# Nanobody mutations at the surface of a CENP-V/GFA domain

A tyrosine on one strand of the target, contacted by three residues of the starting binder, marks the site studied here. The target is a CENP-V/GFA domain-containing protein from unclassified Acidobacteriota, and the binder is a 112-residue nanobody. All structures and binding effects described here are inferred by computation, not observed.

Target: MTVSKQTRHEGSCLCGCVRFRVEGPVGNMSSCHCTDCRKNSGAAFVTYVEAPKRAFAYVKGADLIQTHRAESGTTRAFCRTCGSTLACYVDSDDLIEIAAATLDTPIDLRPEYHIYVRSKVPWFDIQDGKPQHRTTSSAGS

Starting nanobody: EVQLVESGGGLVQAGGSLRLSCVASGITISNAYLAWYRQPPGNERDWVATIDGGGTLYADSVKGRFTVSRDNAKNTLYLQMNSLEPEDTATYYCWDFFRNIWGQGTLVTVSS

Modelled complex:
Amino acid sequence: MTVSKQTRHEGSCLCGCVRFRVEGPVGNMSSCHCTDCRKNSGAAFVTYVEAPKRAFAYVKGADLIQTHRAESGTTRAFCRTCGSTLACYVDSDDLIEIAAATLDTPIDLRPEYHIYVRSKVPWFDIQDGKPQHRTTSSAGS
Amino acid sequence: EVQLVESGGGLVQAGGSLRLSCVASGITISNAYLAWYRQPPGNERDWVATIDGGGTLYADSVKGRFTVSRDNAKNTLYLQMNSLEPEDTATYYCWDFFRNIWGQGTLVTVSS
């Protein structure tokens, strides 16, 4: 798993009122094609990086954060003012998935693989040569 | 019902110390991701410190002066504030990250 070289990362929502910080590296950059990610974003897929939950904080605008828990158990945190989804997580896990495109700090990472390609939209073709998993990377292809 | 209740705020001289408490009910703090925030008069709510089962994290402005801790037997989160400055004057809030639940706040006034 490739991790970033930066020792601190900052990011923000569309309106700028919510700002977050990650202390230390982020890594495990991947693109998720699952239906939940597509419906949440309105995009063909969402690209995430991971960090420990303990390294993540909303430094500004935490009182504007709202959450939605999907039937899968995944919680998505978004700015209630502008709608930007910044992160998702499962309660029992010690990792947080950060929407990579919400980072303001430049990162030297590239997506390493695709997950849930069984739910990929038919009008987008993956052409980056990276591994494609039907569900998750641990469940094979 | 989940509740967070802060206490321990008050008036203190610059250079002094205070300890704030956040008593949780309806959740077990030993497996919670909890944070302290503060809102200076007329300003937005700023992050101060975070604690979970694996460690702590601090805003740069308070590092070395403030310490977050918890007492699992009392289901209570603490913020020990030392070397207080007038800029630390704020209402201090306890927040549960995963449940998105705030306490009511406790006011700290640091006089010069």

Numbering is sequential along each chain. Mutations are always in the binder, and target residues are labelled as such. The starting design is the first lead.

## 1. D52S

D52S is predicted to make the binder much less sticky toward the target. D52, in CDR2, packs on target R54, whereas the serine variant has no reliable pose. Losing a negative charge beside that arginine may contribute in this background.

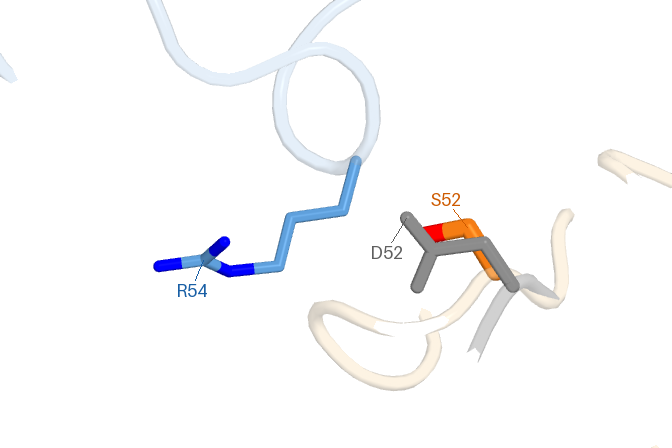
D52S overlaid on the earlier pose near target R54, with the old side chain gray, the new one orange and target residues blue. Each close-up shows one of several predicted models, with close polar atoms joined by dashes; some don't hold up in repeat predictions, and the text doesn't count them.

## 2. A59E, F97S and F98R

With A59E, F97S and F98R, predicted binding is severely compromised. A59 in CDR2 only grazes target R21. In CDR3, F97 packs on target F56, Y58, Y89 and I96, and F98 on target K53 and Y89. Removing both rings from this largely hydrophobic patch may explain why no dependable pose emerges.

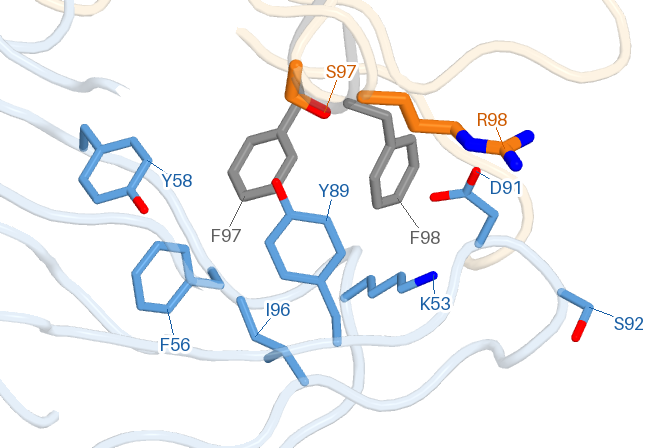
F97S and F98R overlaid on the earlier pose near target F56, Y58, Y89 and I96.

## 3. Y33P and D52L

Y33P with D52L is predicted to give a far poorer binder, with no settled pose. Y33 in CDR1 packs on target K53 and R54 and hydrogen-bonds to the backbone of target K53 and F56. Proline cannot supply those bonds, and leucine removes the charge beside target R54, so either could be responsible.

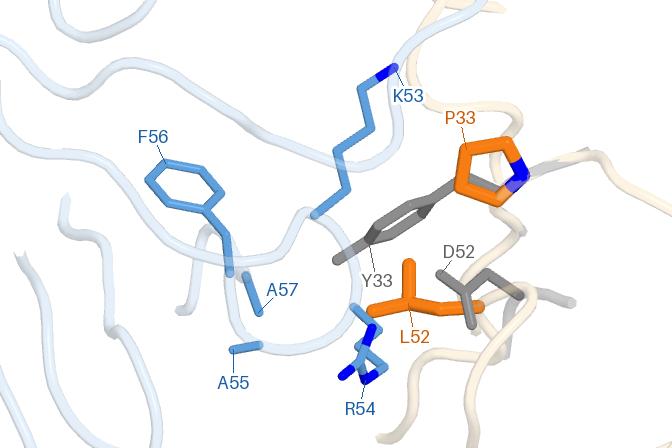
Y33P and D52L overlaid on the earlier pose near target K53, R54 and F56.

## 4. D52S and F97Q

With D52S and F97Q present, the modelled hold tightens. S52 still packs on target R54. Q97 trades the ring's packing for a hydrogen bond to the backbone of target F56, while F98 picks up target F56 and I96 and a backbone hydrogen bond to target Y89. Since D52S alone fares badly, glutamine appears to rescue it, perhaps by making room for F98. This variant becomes the current lead.

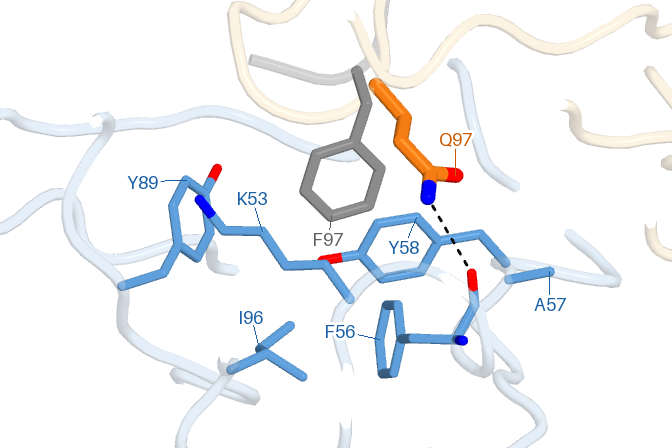
F97Q near target F56, Y58, Y89 and I96.

## 5. F98I

The binder is altered by F98I, and its predicted grip tightens. The smaller isoleucine keeps only the packing on target Y89, and the pose shifts. Y33 gains packing on target Y89 and a hydrogen bond to the target K53 backbone, and T50 replaces it against target R54. Q97 loses its bond to target F56, and W47 leaves target V59. The benefit probably comes from this reseating, and F98I is carried forward.

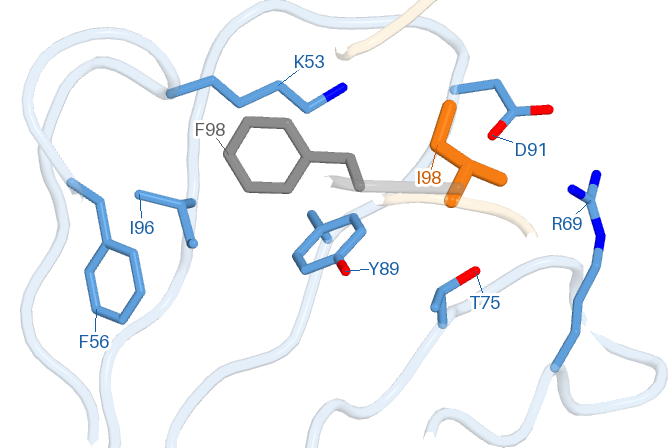
F98I near target K53, F56, Y89 and I96.

## 6. S52P, I98L and N100R

Together, S52P, I98L and N100R make the binder much less sticky in the prediction. The pose shifts, and P52 packs on target R54 but lacks the hydrogen bond that S52 now makes to target D94. L98 has no stable contact. In CDR3, R100 keeps asparagine's bond to the target I65 backbone but loses target Q66 and T67. New framework contacts, including a salt bridge from D46 to target K60, apparently do not compensate.

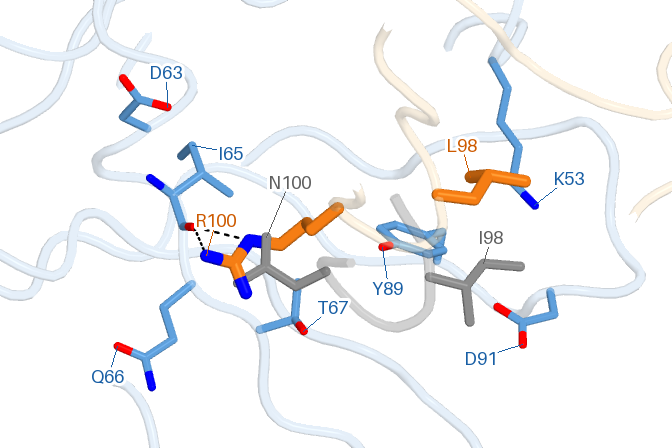
N100R and I98L near target I65, Q66, T67 and Y89.

## 7. Y33W, S52L and Q97F

Y33W, S52L and Q97F would probably compromise binding severely. In the current lead, these positions hydrogen-bond to target K53, D94 and Y89, respectively. All three side chains grow, so crowding is plausible, but without a trustworthy pose the cause remains open.

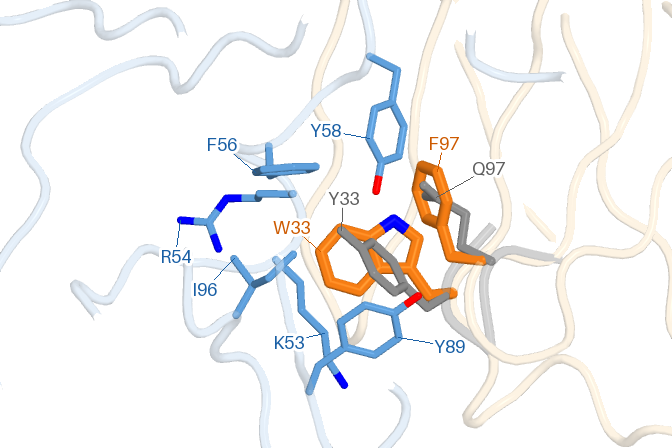
Y33W and Q97F overlaid on the earlier pose near target K53, F56, Y58 and Y89.

## 8. Y33W

Against the current lead, Y33W leaves predicted binding about unchanged. Tryptophan keeps tyrosine's contacts with target K53 and Y89, and its larger ring also reaches target F56 and I96. The loss of a backbone hydrogen bond from binder G53 to target D94 may offset this. The lead retains Y33.

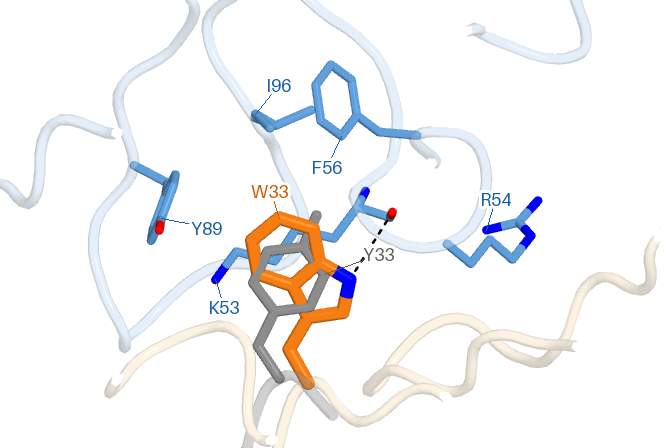
Y33W near target K53, F56, Y89 and I96.

## 9. G55E, Q97L and N100Y

With G55E, Q97L and N100Y, the modelled hold loosens sharply. E55 in CDR2 packs on target R54, which glycine only brushes, and L97 preserves the backbone bond to target Y89. Y100 packs on target I65 and T67 but loses both of asparagine's hydrogen bonds. As the pose shifts, Y33 exchanges its bond to target K53 for one to target D94 and leaves target Y89. The damage may be spread across these sites.

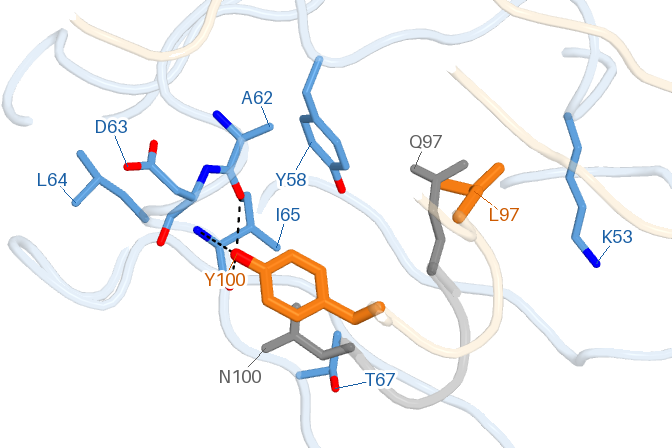
N100Y and Q97L near target Y58, I65 and T67.

## 10. I29V, Y33W and I98T

I29V, Y33W and I98T tighten the predicted grip. Position 29 in CDR1 has no lasting target contact before or after. W33 again extends to target F56 and I96, and T98 packs on target Y89 as isoleucine does. W47, S52 and Q97 gain packing on target V59, R54 and Y58, respectively, while T50 leaves target R54 and two CDR2 backbone bonds to target D94 disappear. Y33W alone is neutral, so the gain seems to need at least one of its partners. All three enter the current lead.

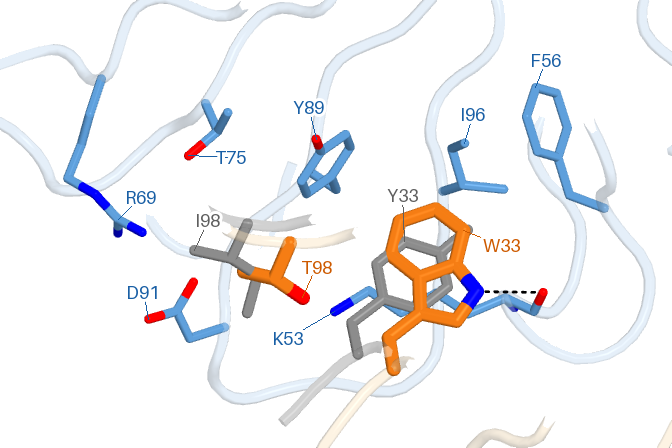
Y33W and I98T near target K53, F56, Y89 and I96.

## 11. Q97F

Q97F renders the binder far less sticky in the prediction, leaving no credible pose. Q97 packs on target Y58 and makes a backbone hydrogen bond to target Y89. Phenylalanine fits here in the starting design, but W33 now covers much of the same patch, so the two rings may compete for space.

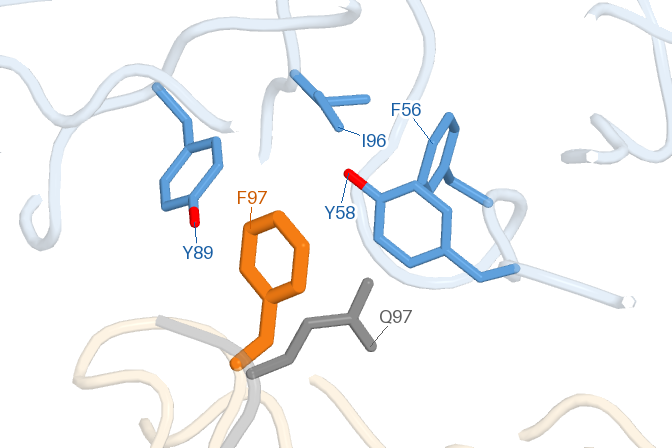
Q97F overlaid on the earlier pose near target F56, Y58, Y89 and I96.

## 12. N100W

N100W is expected to compromise binding heavily. Tryptophan keeps the hydrogen bond to the target I65 backbone and packs on target A62, D63 and I65. However, it loses target T67, and neighbouring R99 loses its salt bridge with target D91. The bulky ring may disturb how CDR3 sits.

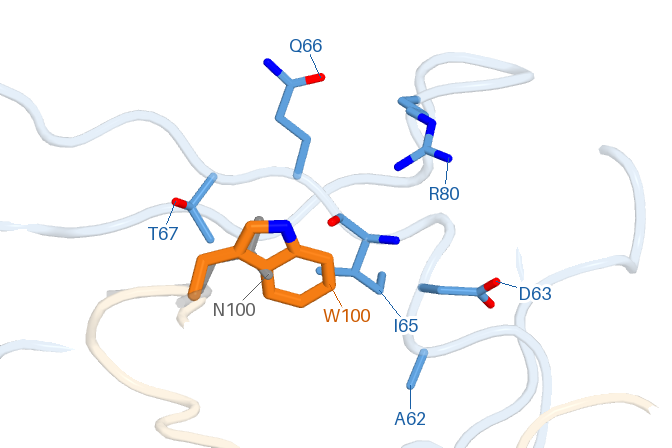
N100W near target A62, D63, I65 and T67.

## 13. G55E

G55E is predicted to leave the binder essentially as good as the current lead. Glutamate turns a glancing contact with target R54 into packing, but shows no salt bridge despite the opposite charges. It is not adopted, and its neutrality suggests that the loss in variant 9 involves the CDR3 mutations.

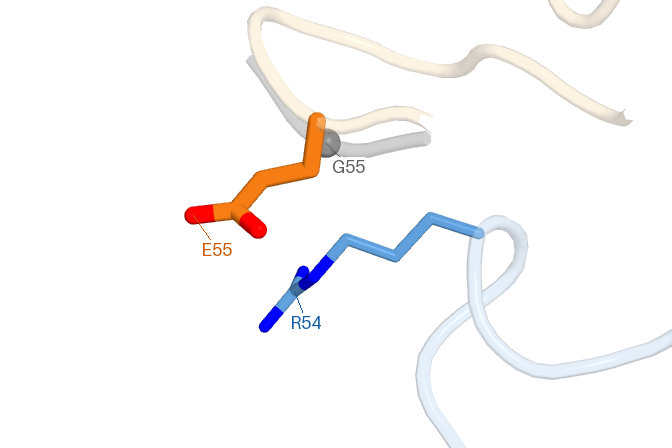
G55E beside target R54.

## 14. G53K, W95V and N100T

With G53K, W95V and N100T, the computed hold loosens greatly and no convincing pose remains. G53 in CDR2 lies at the fringe of target D94, W95 in CDR3 packs on target Y58 and A62, and N100 contacts target I65 and T67. Valine is probably too small to replace the tryptophan's packing, although its effect is not isolated.

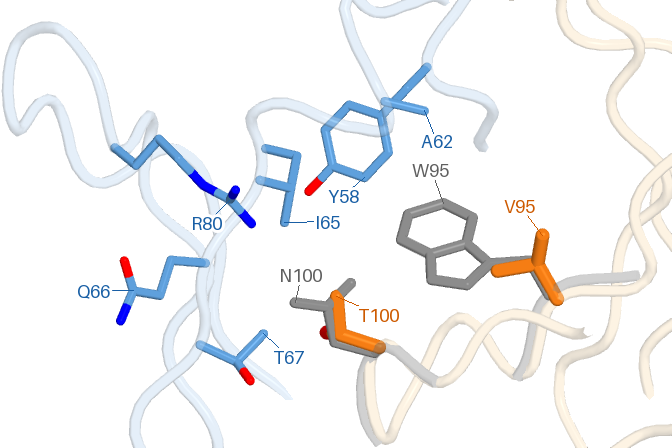
N100T and W95V overlaid on the earlier pose near target Y58, A62, I65 and T67.

## 15. W33Y and T50F

W33Y and T50F markedly loosen the predicted grip. Y33 still packs on target K53 but gives up target F56, Y89 and I96, and bonds to target D94 instead of the K53 backbone. In CDR2, F50 packs on target R54, whereas threonine only skims target K53, F56 and A57. Q97 loses its bond to target Y89, and R99 its salt bridge. Earlier leads tolerate Y33, so the added bulk at position 50 is a plausible cause.

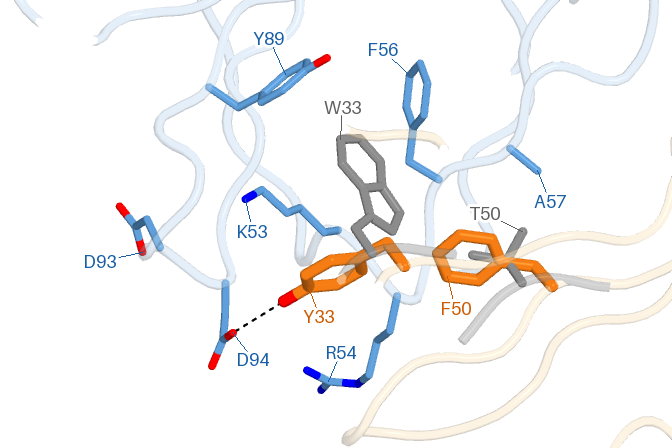
W33Y and T50F near target K53, R54, F56, Y89 and D94.

## The resulting design

The best design is variant 10, which carries I29V, Y33W, D52S, F97Q and F98T relative to the start. It is predicted to bind far better, with a confidently modelled interface.

Final nanobody: EVQLVESGGGLVQAGGSLRLSCVASGITVSNAWLAWYRQPPGNERDWVATISGGGTLYADSVKGRFTVSRDNAKNTLYLQMNSLEPEDTATYYCWDQTRNIWGQGTLVTVSS

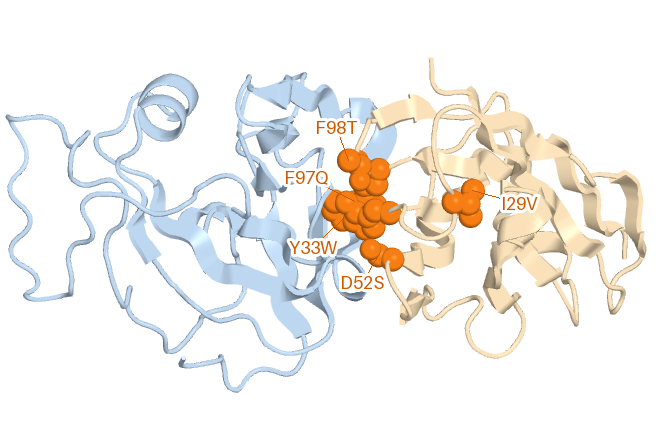
The final complex, with the target pale blue, the binder pale orange and side chains that differ from the start as orange spheres.

## What this target wants

The predictions favor one large aromatic residue over target F56, Y89 and I96, supplied here by W33, which also hydrogen-bonds to the target K53 backbone. Beside it, they favor glutamine at 97 and a compact, branched threonine or isoleucine at 98. Target Y58 and A62 are held by aromatic Y37 and W95, while W47 covers target A57 and V59.

Small polar residues suit the edges, with S52 bonding to target D94 and N100 to the target I65 backbone. Binder R99 and D60 supply opposite charges for target D91 and R8.

The predictions argue against phenylalanine at 97 alongside W33, against bulk at 100 and, less certainly, against bulk at 50 and 52 or a small residue at 95. Added contacts do not guarantee a predicted gain, and a mutation such as D52S can depend on what accompanies it.